# Fitting a minibinder to a bacterial DZANK-type domain

How does a helical binder grip a surface made mostly of loops? This site, on a bacterial DZANK-type domain-containing protein, mixes aromatic rings and prolines with polar and charged groups. A partner has to cover the greasy parts without stranding polar atoms away from water.

Target: MNHMKRYALCPVCNFFVPAESEEQFCPICGAKLIRECLHCGKPITNPYDRFCPFCGEPYRKKHSRGKSKGKNL

Starting binder: SLNMQLAKLEKTLEILKRIYNELKKRGEESEQSDNQVEMAEDNIRKAKTLMPKGKAKVIATITIILTDLITSLIKKIKALQ

Structure prediction before any mutation:
């Protein structure tokens, strides 16, 4: 119960799976799944985070600097 | 069946959303719980879109994700009560 579970998540959409899964690509949007923060390389242990808890960088593109296109309208 | 599993998960999420909305009125909102609800809703929509396309393995994976999200949300809500 105390070990950290690891995950793979889609950096484009809200898809994720346990890291042990054989999925290499998001089956919904086709983006390559990430198993580690792209900035600091730490494993993903909470797929519900918007931001990596170690370095603060977003896991998903929609929460990055370029998300200004996701404004109202 | 996957359709029945998805319907059960959707009903559970609706109940949890009502409970969570009451907790938010009490000031018990959290960014993680807000995100979990959004992620669950999005994954339900995607599973429904994929159901008529015969993507059973993908939908099965999504129901596993939804179960994880909903279980985590239940634990969080119980901790807030």
């Amino acid at each position: 119960m105390n070990h950290m579970k690891r995950y793979a998540l889609c950096p484009v959409c809200n898809f994720f799976v346990p890291a042990e899964s054989e999925e290499q690509f998001c089956p919904i949007c086709g983006a390559k799944l990430i198993r580690e923060c792209l900035h600091c390389g730490k494993p993903i242990t909470n797929p519900y985070d918007r931001f990596c808890p170690f370095c603060g960088e977003p896991y998903r593109k929609k929460h990055s600097r370029g998300k200004s296109k996701g404004k109202n309208l | 069946s996957l359709n029945m599993q998805l319907a059960k998960l959707e009903k559970t999420l609706e109940i949890l959303k009502r409970i969570y909305n009451e907790l938010k009125k009490r000031g018990e909102e959290s960014e993680q719980s807000d995100n979990q609800v959004e992620m669950a809703e999005d994954n339900i929509r995607k599973a429904k879109t994929l159901m008529p396309k015969g993507k059973a393995k993908v939908i099965a994976t999504i129901t596993i994700i939804l179960t994880d999200l909903i279980t985590s949300l239940i634990k969080k809500i119980k901790a807030l009560q």

The 81-residue binder faces the site with helices 2 and 3. Each variant makes one substitution in the incumbent, the best design so far, and is compared with it. All structures and binding effects here are computed, not measured.

## Q36L

Problem: What does leucine do in place of Gln36, on the binder's helix 2?

Solution: Q36L is inferior by the score. Gln36 rests against the target's Tyr48, while the variant has no reliably modelled pose. Leucine is greasier, but its branched shape may fit the ring poorly.

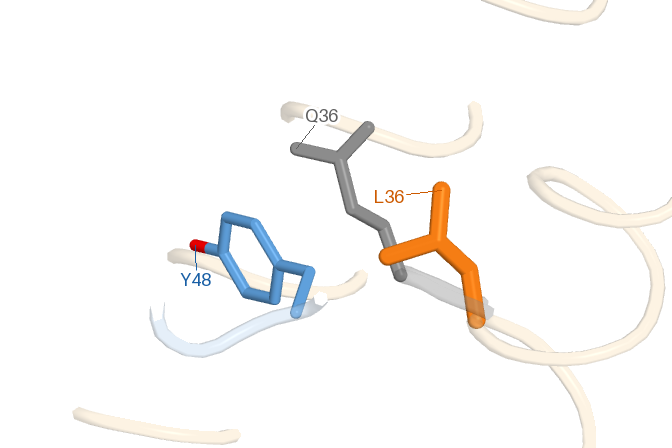
Q36L beside Tyr48, with the old side chain gray, the new one orange and the target blue. Here and below, any dashes link polar atoms that lie close in one sampled model; a bond that most other predictions lack is treated as absent in the text.

## N43L

Problem: How does leucine fare in place of Asn43, further along helix 2?

Solution: N43L is predicted to boost binding greatly and becomes the incumbent. Asn43 hydrogen-bonds to the backbone of target Asn14, whereas leucine simply lies against that residue. Elsewhere, binder Gln32 gains a hydrogen bond to target Asp49, and binder Asp68 loses one to target Tyr48. The gain may owe more to this wider adjustment than to leucine's own contact.

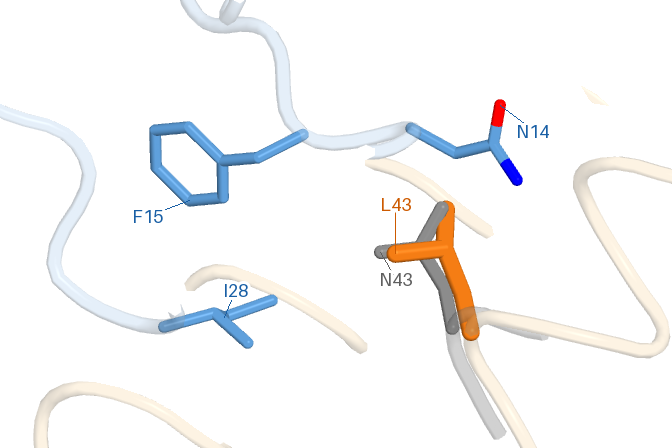
N43L with target Asn14, Phe15 and Ile28.

## D42E

Problem: What happens when Asp42 on helix 2 grows into glutamate?

Solution: By the score, D42E is far inferior. Asp42 hydrogen-bonds to target Asn14, and the variant cannot be placed with confidence. The charge is unchanged, so the extra methylene probably puts the carboxylate out of position.

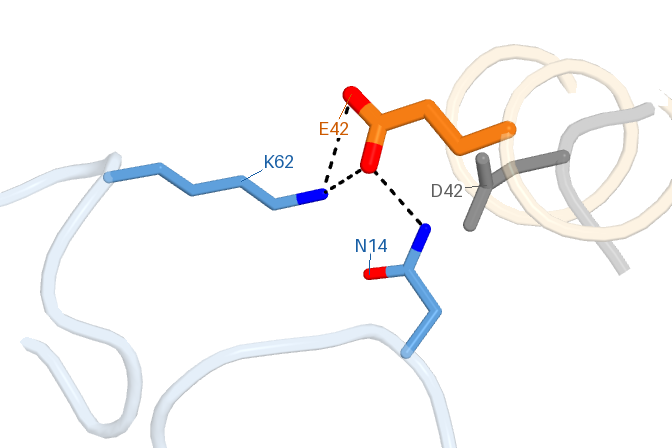
D42E with target Asn14 and Lys62.

## K46L

Problem: What follows from exchanging Lys46 on helix 2 for leucine?

Solution: K46L is predicted to diminish binding sharply. Lys46 leans on target Ile28, and with leucine the pose becomes uncertain. Lysine may suit this spot because its long chain can touch a greasy neighbor while its charged tip stays in water.

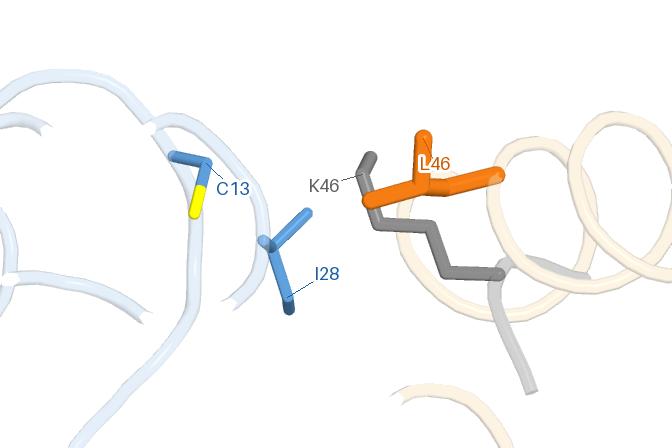
K46L with target Cys13 and Ile28.

## E28M

Problem: What is the effect of methionine in place of Glu28, in a binder loop?

Solution: E28M is superior by the score and is carried forward. Neither residue touches the target steadily. Binder Gln32 switches its hydrogen bond from target Asp49 to Asn46, and binder Asp68 loses a backbone hydrogen bond with target Tyr48. The effect seems indirect, and these contacts do not explain it.

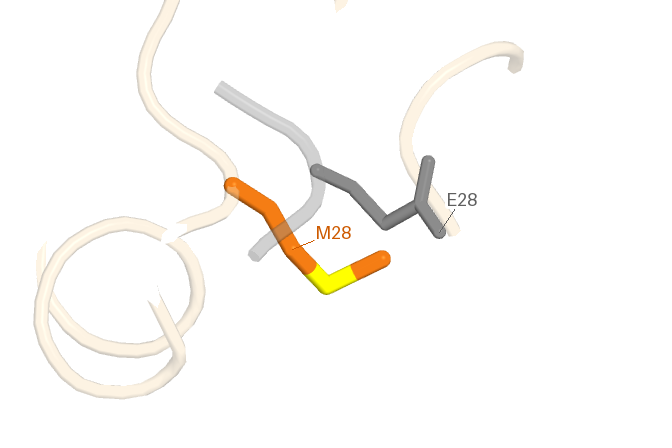
E28M, with no target residue close enough to draw.

## Q36A

Problem: What happens when the binder's Gln36 shrinks to alanine?

Solution: Q36A comes out far inferior by the score. Alanine still touches target Tyr48, and binder Gln32 regains its hydrogen bond to target Asp49. A lone methyl group presumably covers too little of the ring.

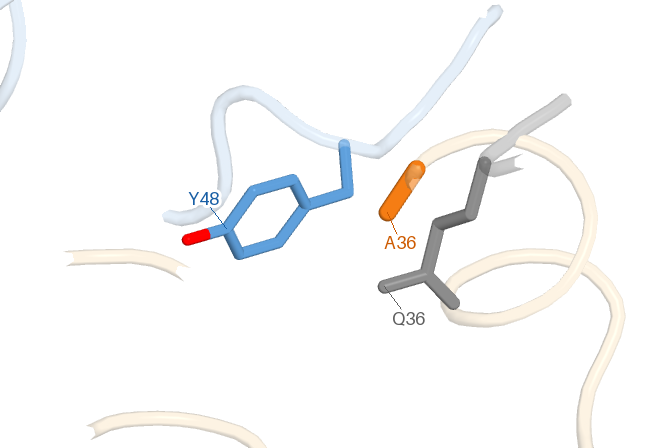
Q36A beside target Tyr48.

## D42Y

Problem: How does tyrosine fare at binder position 42?

Solution: D42Y is predicted to diminish binding. Tyrosine touches target Cys13, Asn14 and Ile28, but aspartate's hydrogen bond to Asn14 disappears, as does binder Leu43's contact with it. Together with D42E, this suggests that a short, well-placed polar group matters more here than added surface.

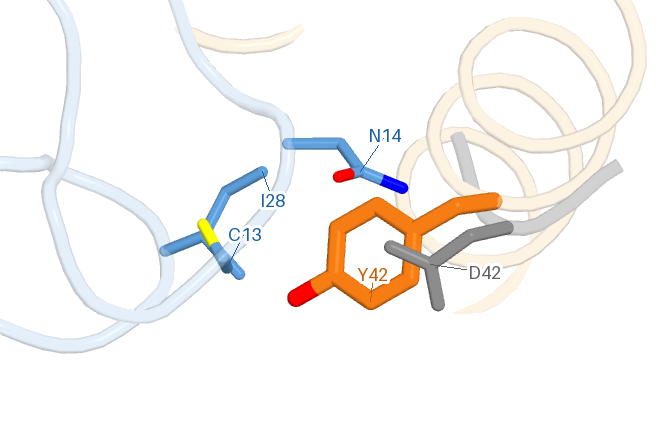
D42Y with target Cys13, Asn14 and Ile28.

## M39N

Problem: What does asparagine do in place of Met39 on helix 2?

Solution: The score rates M39N far inferior. Met39 nestles among target Asn14, Phe16 and Tyr48, and the variant yields no dependable pose. A short polar amide probably cannot fill the space between the rings as flexible, nonpolar methionine does.

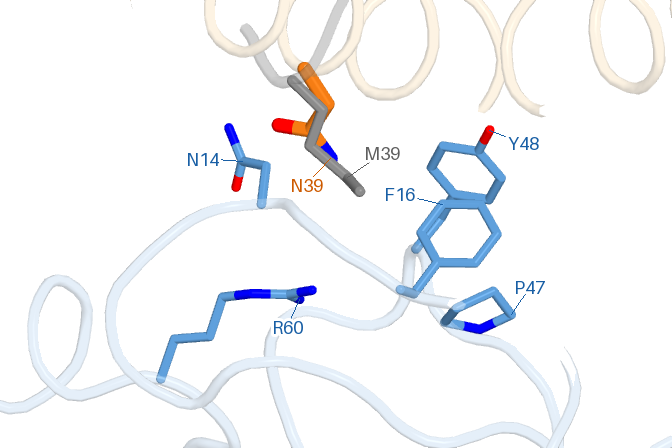
M39N with target Asn14, Phe16, Pro47, Tyr48 and Arg60.

## Q32R

Problem: How does arginine compare with Gln32 on helix 2?

Solution: Q32R is predicted to diminish binding greatly. Gln32 hydrogen-bonds to target Asn46 and lies against Tyr48, while arginine only grazes Asn46 and Leu73. The longer, charged side chain apparently cannot do either of glutamine's jobs.

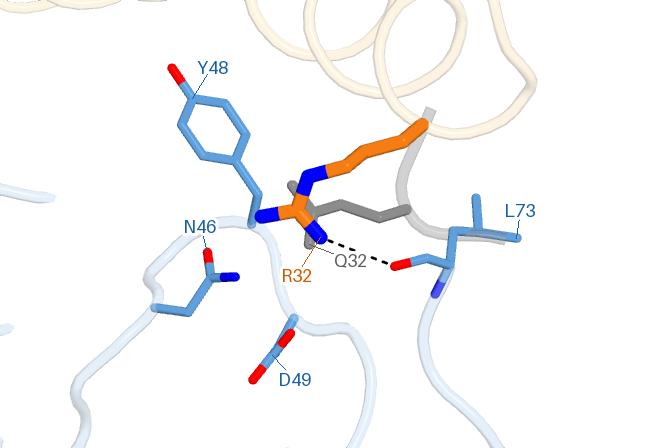
Q32R with target Asn46, Tyr48, Asp49 and Leu73.

## I65N

Problem: What happens when Ile65 on helix 3 becomes asparagine?

Solution: I65N is far inferior by the score. Asparagine keeps isoleucine's contacts with target Phe15 and Phe16 and adds a hydrogen bond to the Phe16 backbone. Binder Asp68 also recovers its backbone hydrogen bond with target Tyr48. These bonds likely fail to repay the cost of burying an amide against aromatic rings.

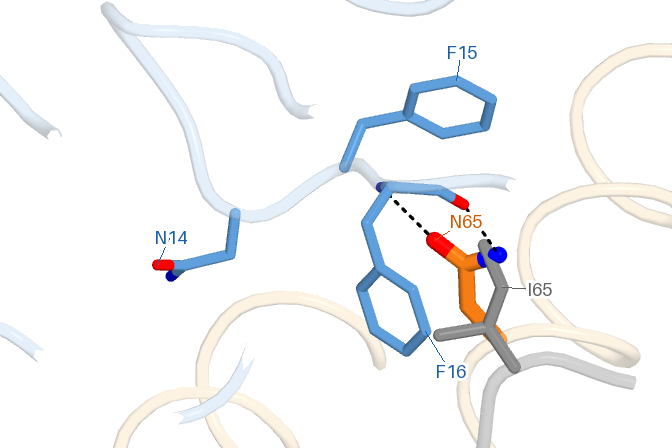
I65N with target Asn14, Phe15 and Phe16.

## E31Q

Problem: What comes of neutralizing Glu31 on helix 2?

Solution: E31Q is about level by the score and is not kept. Glu31 forms a salt bridge with target Arg50 in the starting design, but in the incumbent it only brushes Arg50 and Phe51. Glutamine likewise skims Arg50, so the charge seems to contribute little.

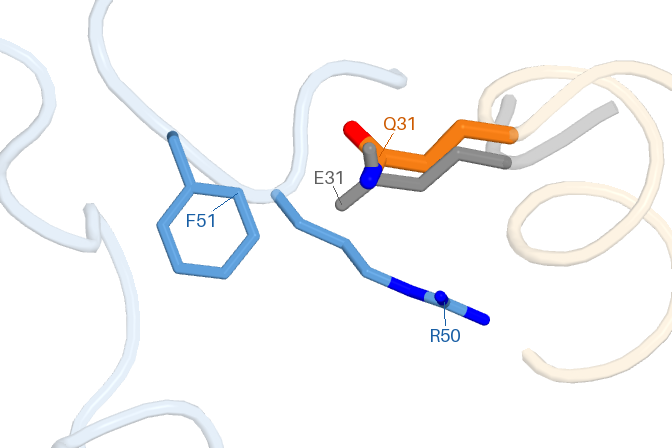
E31Q with target Arg50 and Phe51.

## G54Q

Problem: What does glutamine do in place of Gly54 on helix 3?

Solution: G54Q is predicted to boost binding and becomes the incumbent. Glycine has no steady contact, whereas glutamine reaches target Pro27. Binder Lys57 now also meets Pro27 and forms a salt bridge with target Glu23. Binder Val58, Ile62 and Ile65 lose contacts with target Pro27, Ile28 and Phe15, respectively. Helix 3 appears to reseat itself, perhaps steadied by glutamine's greater helical propensity.

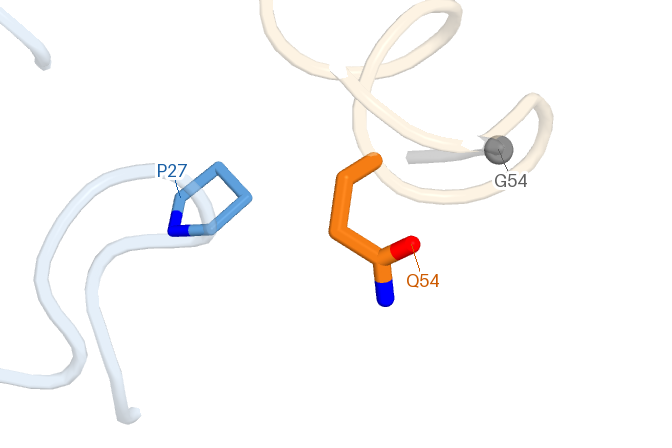
G54Q beside target Pro27, with the old binder laid onto the new pose.

## K57S

Problem: How does serine compare with Lys57 on helix 3?

Solution: K57S leaves predicted binding essentially unchanged, so lysine stays. Serine trades the salt bridge with target Glu23 for a hydrogen bond, keeps the Pro27 contact and touches Phe15. The charge pairing therefore looks replaceable.

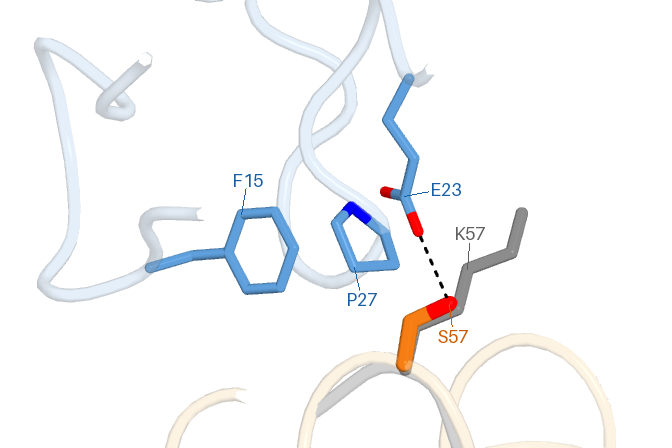
K57S with target Phe15, Glu23 and Pro27.

## Q36M

Problem: What does methionine do at binder position 36?

Solution: Q36M roughly ties by the score, and Gln36 remains. Methionine keeps the contact with target Tyr48, although binder Gln32 loses its hydrogen bond to target Asn46. Set beside leucine and alanine, this suggests the position needs a long, unbranched side chain, polar or not.

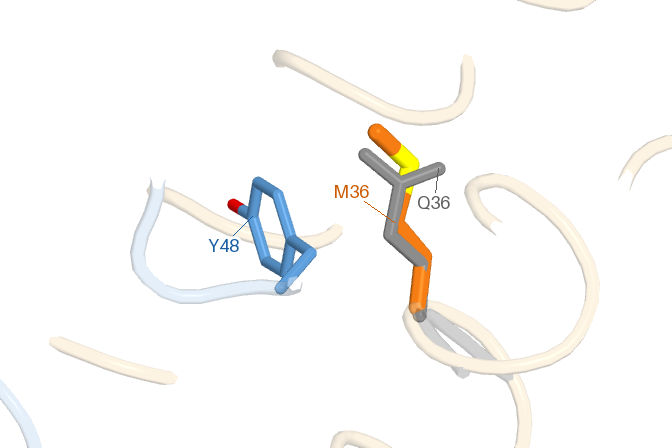
Q36M beside target Tyr48.

## L43N

Problem: What happens when the binder's Leu43 reverts to asparagine?

Solution: Predicted binding hardly moves with L43N, and leucine is retained. Asparagine lies against target Asn14 and restores the hydrogen bond to its backbone, while binder Val58 regains target Pro27. Leucine's large earlier advantage seems to depend on context, since it fades with Met28 and Gln54 present.

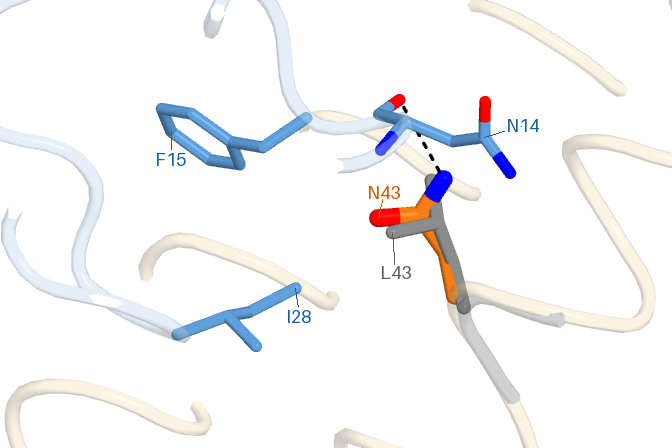
L43N with target Asn14, Phe15 and Ile28.

## Q54Y

Problem: How does tyrosine fare at binder position 54?

Solution: Q54Y is comparable by the score and is not adopted. Both side chains rest on target Pro27. Aromatic rings often stack well on proline, but here reaching it may be enough.

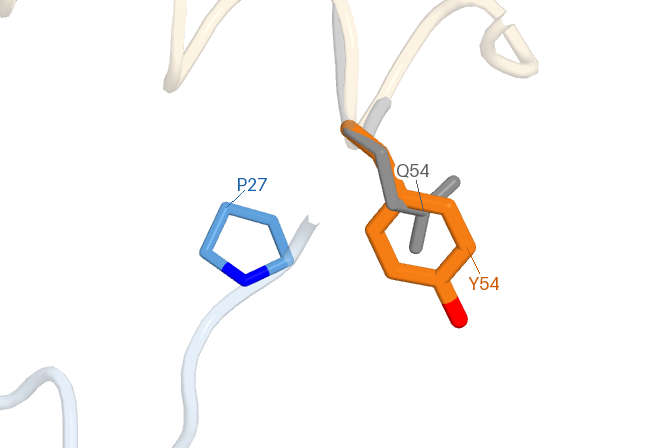
Q54Y beside target Pro27.

## What this target wants

The best design overall is E28M+N43L+G54Q. It is far superior to the start by the score, and its interface is predicted with confidence.

Final binder: SLNMQLAKLEKTLEILKRIYNELKKRGMESEQSDNQVEMAEDLIRKAKTLMPKQKAKVIATITIILTDLITSLIKKIKALQ

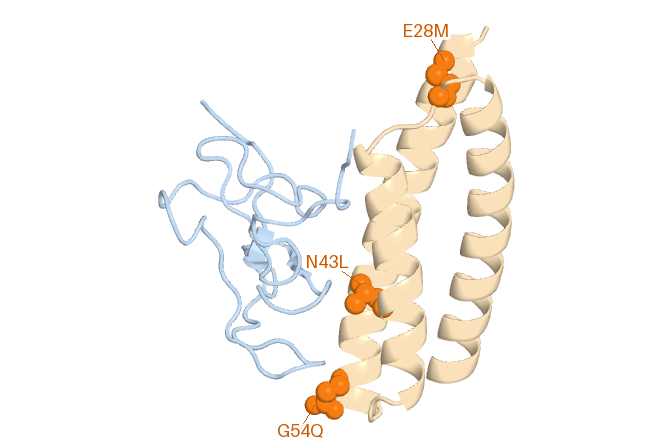
The final complex, with the target pale blue, the binder pale orange and the side chains that differ from the start as orange spheres.

The predictions favor nonpolar cover for the target's Phe16 and Tyr48, supplied by binder Met39 and Ile65. Beside Tyr48, they favor a long, unbranched glutamine or methionine at binder position 36. Around this core, they prefer binder Gln32 for its hydrogen bond to target Asn46, the short Asp42 for target Asn14, and the long Lys46 against target Ile28.

At binder position 54, glutamine or tyrosine reaches target Pro27 where glycine cannot. Methionine is favored over glutamate at position 28 for unclear reasons, and positions 31, 43 and 57 tolerate the alternatives tried on the later incumbents. Binder Asn35 and Glu38 engage target Arg50, and binder Val58, Thr61, Ile64 and Asp68 line the aromatic patch, but none of these was varied.

The predictions disfavor asparagine at binder positions 39 and 65, alanine or leucine at 36, leucine at 46, and the larger side chains tried at 32 and 42. On this surface, an extra contact or hydrogen bond is not enough to improve predicted binding when the side chain's shape or polarity suits its neighbors poorly.